The target is a thiamine-binding protein domain-containing protein from Schaalia cardiffensis, possibly a single domain of it. The site spans helices, loops and an exposed strand, and the binder is an antibody Fv. All structures and affinity changes here are computed, not measured.

Target: MLLAFAVAPTTTSSAEGAVTSAVARAVKIVRESGLPYETTSMFTTIEGEWDEVMSVVKAATDAVAEVSPRVSLVMKADIRAGRSDEMHGKLERLESAIAELG

Starting Fv: VH: EVQLLESGGGLVQPGGSLRLSCAASGFISNIHIMAWVRQAPGKGLEWVSRIRSLIGSTHYADSVKGRFTISRDNSKNTLYLQMNSLRAEDTAVYYCAGAENEVDPDGLRARPARLAHWGQGTLVTVSS VL: DIQMTQSPSSLSASVGDRVTITCRASQSINDYLAWYQQKPGKAPKLLIYKASTLQTGVPSRFSGSGSGTEFSLTISGLQPDDFATYYCQQYSSSPYTFGQGTKVEIK

Co-folded model of the target and the binder:
Amino acid sequence: MLLAFAVAPTTTSSAEGAVTSAVARAVKIVRESGLPYETTSMFTTIEGEWDEVMSVVKAATDAVAEVSPRVSLVMKADIRAGRSDEMHGKLERLESAIAELG
Amino acid sequence: EVQLLESGGGLVQPGGSLRLSCAASGFISNIHIMAWVRQAPGKGLEWVSRIRSLIGSTHYADSVKGRFTISRDNSKNTLYLQMNSLRAEDTAVYYCAGAENEVDPDGLRARPARLAHWGQGTLVTVSS
Amino acid sequence: DIQMTQSPSSLSASVGDRVTITCRASQSINDYLAWYQQKPGKAPKLLIYKASTLQTGVPSRFSGSGSGTEFSLTISGLQPDDFATYYCQQYSSSPYTFGQGTKVEIK
Repeated sequence: MLLAFAVAPTTTSSAEGAVTSAVARAVKIVRESGLPYETTSMFTTIEGEWDEVMSVVKAATDAVAEVSPRVSLVMKADIRAGRSDEMHGKLERLESAIAELG
Repeated sequence: EVQLLESGGGLVQPGGSLRLSCAASGFISNIHIMAWVRQAPGKGLEWVSRIRSLIGSTHYADSVKGRFTISRDNSKNTLYLQMNSLRAEDTAVYYCAGAENEVDPDGLRARPARLAHWGQGTLVTVSS
Repeated sequence: DIQMTQSPSSLSASVGDRVTITCRASQSINDYLAWYQQKPGKAPKLLIYKASTLQTGVPSRFSGSGSGTEFSLTISGLQPDDFATYYCQQYSSSPYTFGQGTKVEIK
């Protein structure tokens, strides 16, 4: 499955250094998961099995929750049986279709 | 550099059990997937199982599912393969392998891992 | 599971020859293909990943090409050290299946 997610503190009384450290820890969790990922300006997209993906999202959310009593989590999943590498395959198919429009 | 060393191979009867170990050492921070790959005498390479280092999720080849269990001890940097209900067709050299993620220079994208690191293998013989 | 089919199963060649080994996937694997070299009694050694990227320390006489379902490994100017068995592997989806192998023998 593909999952795009964004996690952020909505209210914090913590020092800016503690917030930056918690966000960095959340990013490190994604990078160390062993799952394929791509980070854009608004979202991080990860690809894996349901339980793999959700365990990473939970760990990232918990890292932000350490410095904020309220956390915003937004997710969108694309779930397709028997498919892999959809993150990069979707982009390739789109670029090919654009090129064909000539 | 990464070093992988398998142990625990030997002779076992059909229906028996054996536990393989793989000790990992050196620069292992980039090894996010550990795997077992086997090779029967005179045959090709066969994927057996893998585990993801951080999240602990596992995958098994259909030929071993329900009989083999992959696990790890991160405090000892050791990978295990518990093999139960062994059959003659499980006779093989078992390799431990480590996979590196390919991370773009800006750190914003990682692609599927490749098996860059291999141990020497340990022989498992299943016969009466 | 994705089936990987190598061709040929064996070949005979002389030092200095150019040899090409092919690998076909049963469905698209984009460029997530690796090539391994294995000598008798030794572990496999990664040569190429992402279809065409040389692993560090691998001689430039090895090259890979292809994407999607069809791939090749080429050895330009075969050396005595290159007589071995070569395997392709897809790492697009688990299980990460191998081809059957290609034995490169001295003529």

Numbering runs sequentially along each chain. Antibody residues are marked heavy or light, and unmarked residues belong to the target. Heavy CDR3 pairs with the Y37–T39 strand, heavy CDR2 sits by L35 and E52, and the light chain meets S84, D85 and H88. Each round is compared with the parent sequence, the best design so far.

## Round 1

What happens with heavy I55P, heavy R109N and light S93T?

Result: They are expected to reduce affinity. No reliable pose emerges. In the parent, heavy I55 lies against L35, E52 and V56, and heavy R109 reaches E38 and H88. Shorter replacements may lose those contacts.

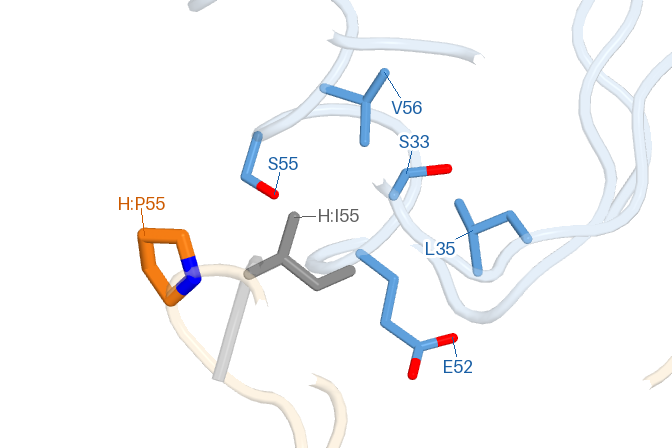
Heavy I55P overlaid on the parent pose near L35, E52 and V56, with the old side chain gray, the new orange and target residues blue. The close-ups each come from a single predicted structure, whose polar contacts are dashed; the discussion ignores those that don't recur across predictions.

## Round 2

How do heavy R52Y, R109Y and A110Y fare?

Result: The trio is expected to reduce affinity, and its placement is uncertain. It removes heavy R52's salt bridge to E52 and adds bulk where heavy A110 meets Y37, but no single mutation can be blamed.

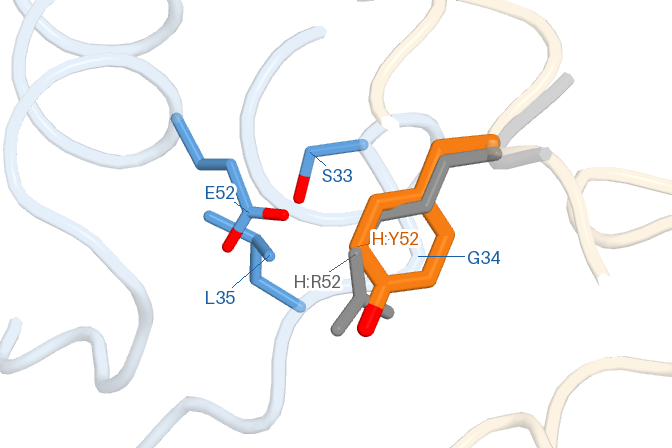
Heavy R52Y beside G34, L35 and E52.

## Round 3

What about heavy L108Y with light N30F?

Result: Affinity is expected to stay about the same, so the parent stands. Heavy Y108 keeps the backbone hydrogen bonding to T39, which needs no particular side chain. Light F30 trades hydrogen bonding with D85 for packing against D85, H88 and G89.

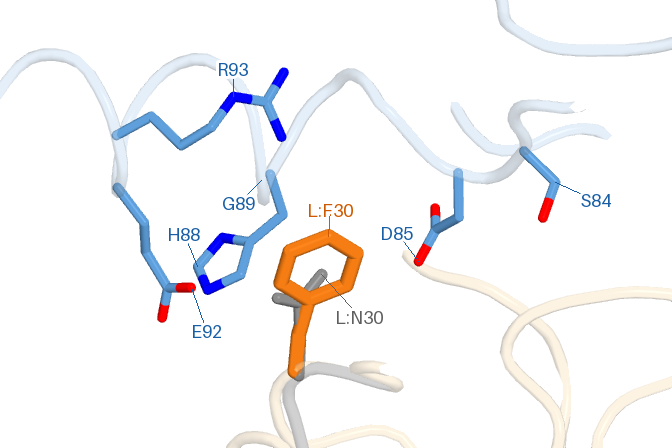
Light N30F near D85, H88 and G89.

## Round 4

What do heavy R111L and light S92L do?

Result: This pair is expected to enhance affinity and becomes the parent sequence. Heavy L111 rests on H88, which the arginine only grazed. Light L92 gives up a hydrogen bond to S84 and lies against D85. Added nonpolar contact may explain the gain.

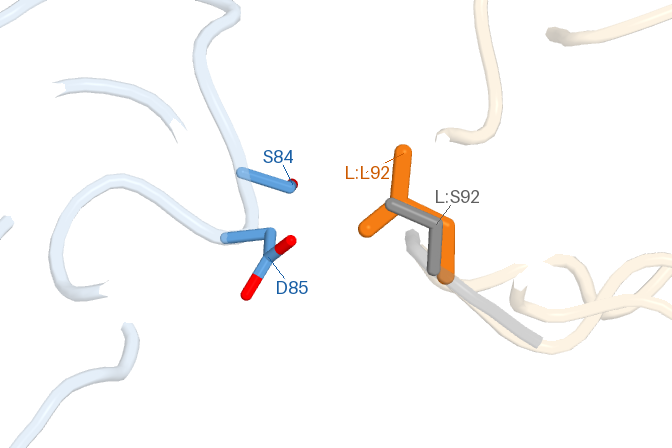
Light S92L beside S84 and D85.

## Round 5

What does heavy R52Y do alone?

Result: It is expected to enhance affinity and is carried forward. The ring covers G34, L35 and E52, giving up arginine's salt bridge and its hydrogen bond to the G34 backbone. Heavy H32 gains a hydrogen bond to the E32 backbone, and heavy I55 reaches S55. A flat ring may suit the surface exposed by glycine, while heavy R50 still pairs with E52.

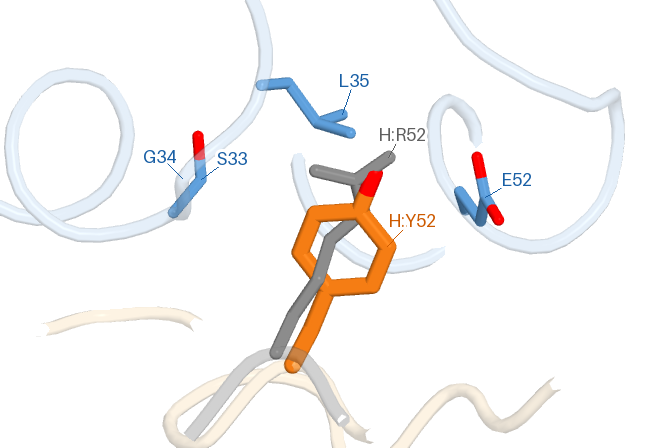
Heavy R52Y with S33, G34, L35 and E52.

## Round 6

How do heavy S29F and P112L affect the complex?

Result: A large reduction in affinity is expected, with no dependable pose. Heavy S29 has no steady target contact, whereas heavy P112 sits against P36. Replacing that rigid proline may loosen CDR3, though the phenylalanine could also contribute.

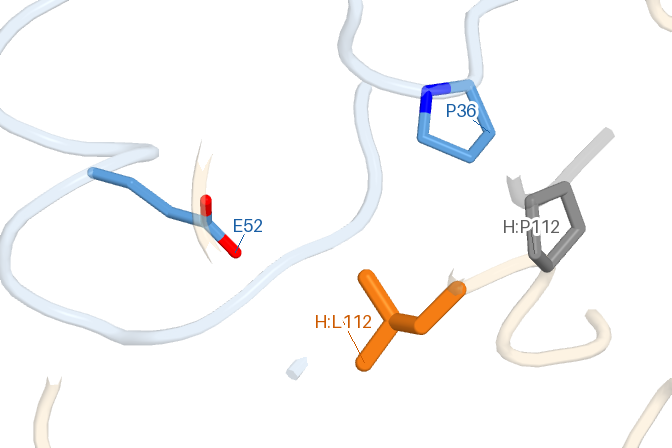
Heavy P112L near P36.

## Round 7

What follows from heavy D106G and L111R?

Result: Little change in affinity is expected, and neither is kept. Heavy position 106 only brushes R31 before and after, and heavy 111 stays marginal near P36, consistent with minor roles for both.

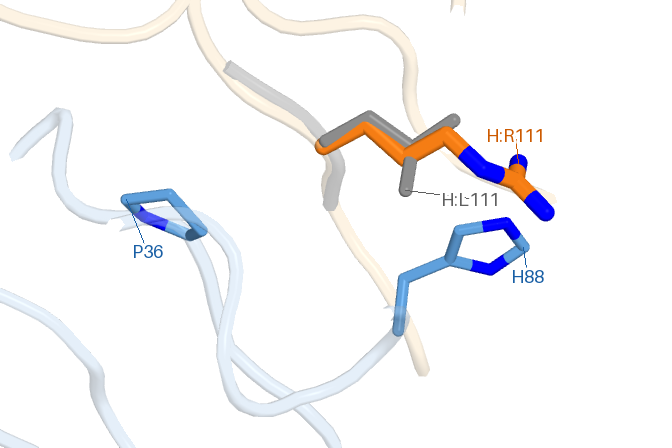
Heavy L111R near P36 and H88.

## Round 8

And heavy R109P, heavy L111I and light Y32T?

Result: These are expected to reduce affinity sharply, and the model cannot settle on a pose. Proline removes heavy R109's reach to E38 and H88 and may distort the strand pairing. Threonine is probably too short to replace light Y32 against D85.

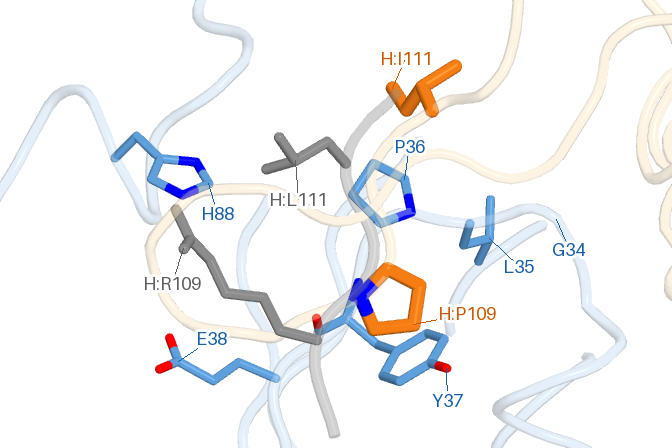
Heavy R109P and L111I overlaid on the parent pose near Y37, E38 and H88.

## Round 9

What if heavy L111R accompanies heavy P112L?

Result: The combination is expected to reduce affinity. Heavy L112 still touches P36 and heavy R111 rests on H88, so contacts do not explain the drop. Given round 7, the lost proline is the likelier cause.

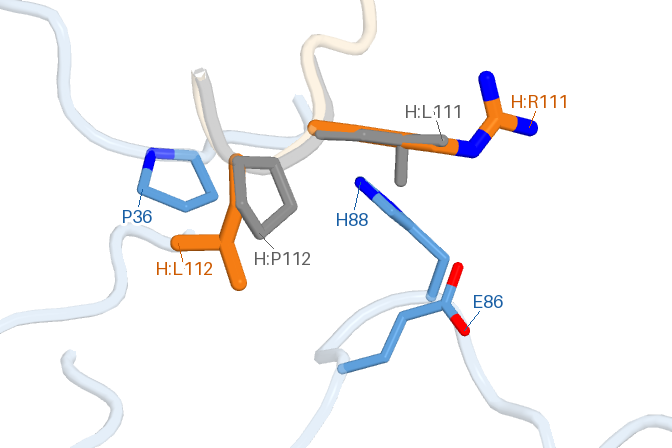
Heavy L111R and P112L near P36 and H88.

## Round 10

How do heavy S53L, E102D and L111R fare?

Result: Together they are expected to enhance affinity, and all enter the parent sequence. Heavy positions 53 and 102 have no steady target contact before or after, and heavy R111 only skims P36. Heavy L54 gains contact with S33, but it also does so in round 7, leaving the improvement unexplained.

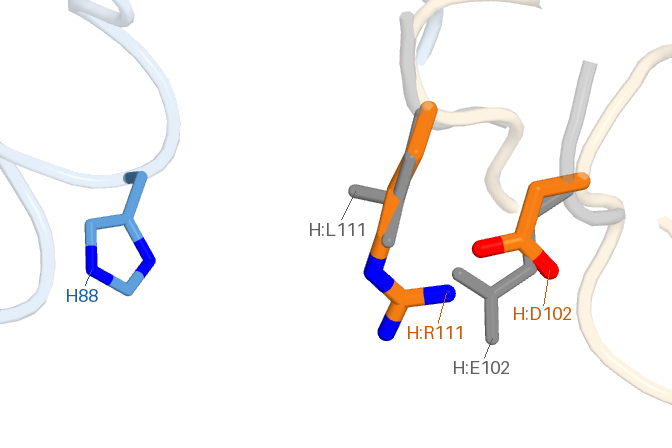
Heavy L111R and E102D, with H88.

## Round 11

What comes of heavy L108M, heavy A110L and light N30Y?

Result: Expected affinity falls steeply. Heavy 108 and 110 keep their backbone pairing, but heavy M108 loses packing on T39 and heavy G107 loses its hydrogen bond to Y37. Light Y30 swaps hydrogen bonding to D85 for packing. The larger heavy L110 may shift the loop.

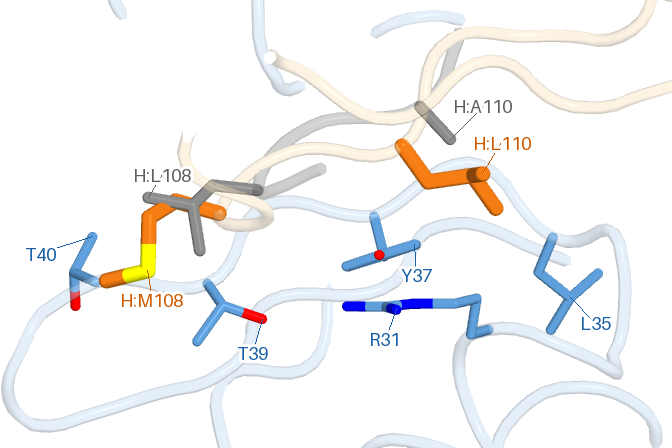
Heavy A110L and L108M beside Y37 and T39.

## Round 12

What does heavy I55T do alone?

Result: This mutation is expected to reduce affinity. Threonine still touches S55 and V56 but no longer E52. Smaller and more polar, it probably covers this helix less well than isoleucine.

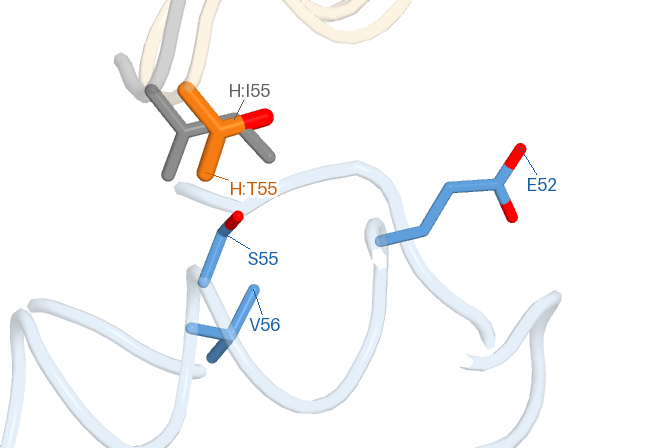
Heavy I55T against E52, S55 and V56.

## Round 13

What about heavy H32S with heavy P112F?

Result: They are expected to reduce affinity greatly. Heavy S32 keeps the hydrogen bond to E32 but loses packing on E32 and G34. Heavy F112 leaves P36 for G34, L35 and Y37. The heavy G107 bond to Y37 and light Y32's contacts with D85 disappear, suggesting a wider shift.

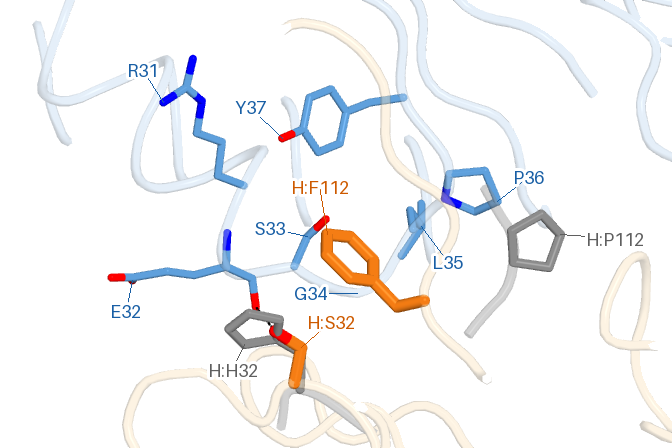
Heavy H32S and P112F along the E32–Y37 stretch.

## Round 14

How do heavy I55S and light N30R perform?

Result: A large loss of affinity is expected. Light R30 replaces a hydrogen bond to D85 with salt bridges to D85 and E92, but heavy S55 loses E52 and V56 and hardly reaches the target's S55. Round 12 suggests that lost packing matters.

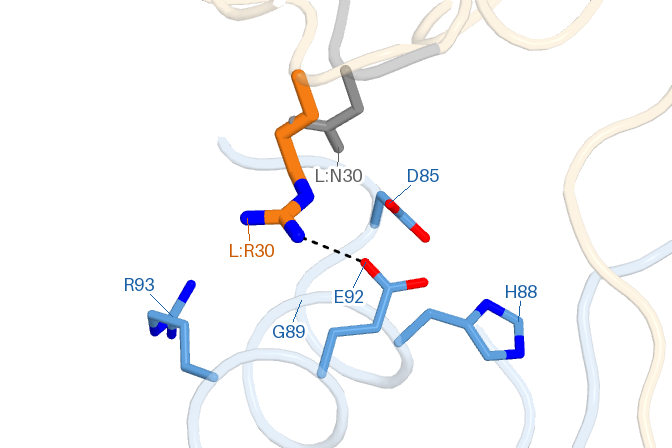
Light N30R near D85 and E92.

## Round 15

What happens with heavy Y52R, light L92S and light P95T?

Result: The expected affinity is essentially unchanged, and the parent stays. Heavy R52 regains its salt bridge to E52 as heavy R50 loses its own. Light S92 trades packing for a backbone hydrogen bond to S84, and light 95 remains without steady contact. These exchanges may roughly cancel.

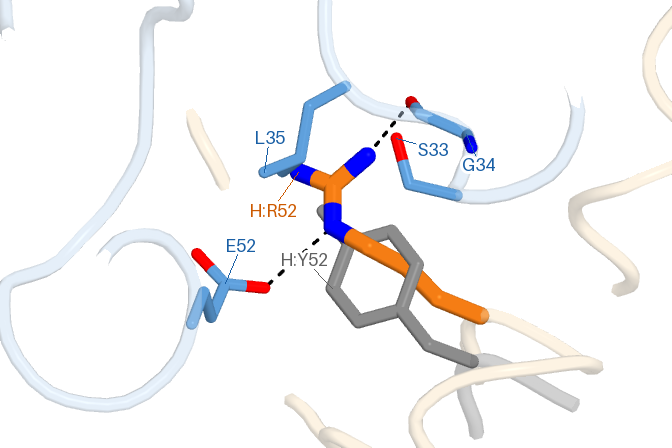
Heavy Y52R beside G34, L35 and E52.

## Round 16

What do light N30W, Y32W and L92I do?

Result: This set is expected to reduce affinity substantially. Both tryptophans hydrogen-bond to D85, and light W30 spreads over H88, G89 and E92. However, light W32 loses packing on D85, light I92 loses S84, and heavy G107 releases Y37. The bulky rings may push the Fv out of position.

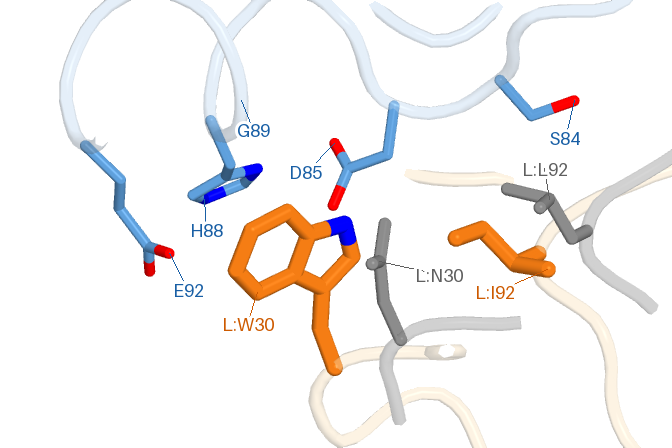
Light N30W and L92I near S84, D85 and H88.

## What this target wants

The best design comes from round 10 and carries heavy R52Y, S53L and E102D plus light S92L. Its modelled interface is confident, and its predicted affinity is far above the starting design's.

Final Fv: VH: EVQLLESGGGLVQPGGSLRLSCAASGFISNIHIMAWVRQAPGKGLEWVSRIYLLIGSTHYADSVKGRFTISRDNSKNTLYLQMNSLRAEDTAVYYCAGAENDVDPDGLRARPARLAHWGQGTLVTVSS VL: DIQMTQSPSSLSASVGDRVTITCRASQSINDYLAWYQQKPGKAPKLLIYKASTLQTGVPSRFSGSGSGTEFSLTISGLQPDDFATYYCQQYLSSPYTFGQGTKVEIK

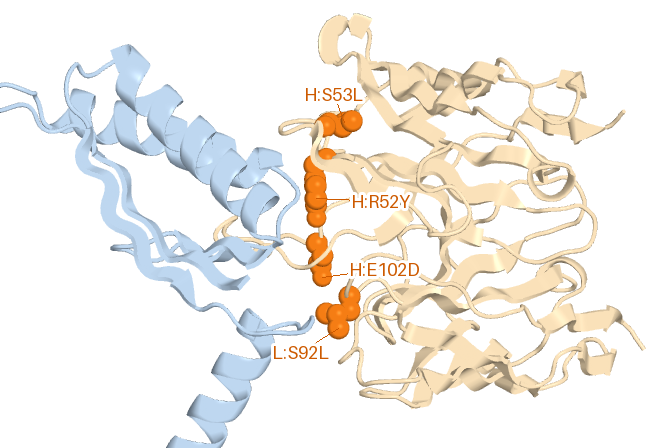
The final complex, target pale blue and binder pale orange, with side chains that differ from the start as orange spheres.

The predictions favor an intact heavy CDR3, with heavy 107, 108 and 110 bonding through their backbones to R31, Y37 and T39. They favor keeping small heavy A110, long heavy R109 by E38 and rigid heavy P112 on P36, although none was changed alone.

Heavy 55 appears to need a sizeable hydrophobic side chain such as isoleucine against S55 and V56. Tyrosine is favored at heavy 52 over G34 and L35, with heavy R50 pairing with E52 and heavy H32 against E32. Around D85, the best design uses light N30 and Y32 for hydrogen bonding and light L92 for packing. Round 15 shows, however, that arginine at heavy 52 and serine at light 92 can do about as well in another context.

The predictions argue against small polar residues at heavy 55, replacing heavy P112, and crowding D85 with tryptophans. New salt bridges or aromatic contacts do not rescue variants that lose the packing at heavy 55 or heavy G107's hold on Y37.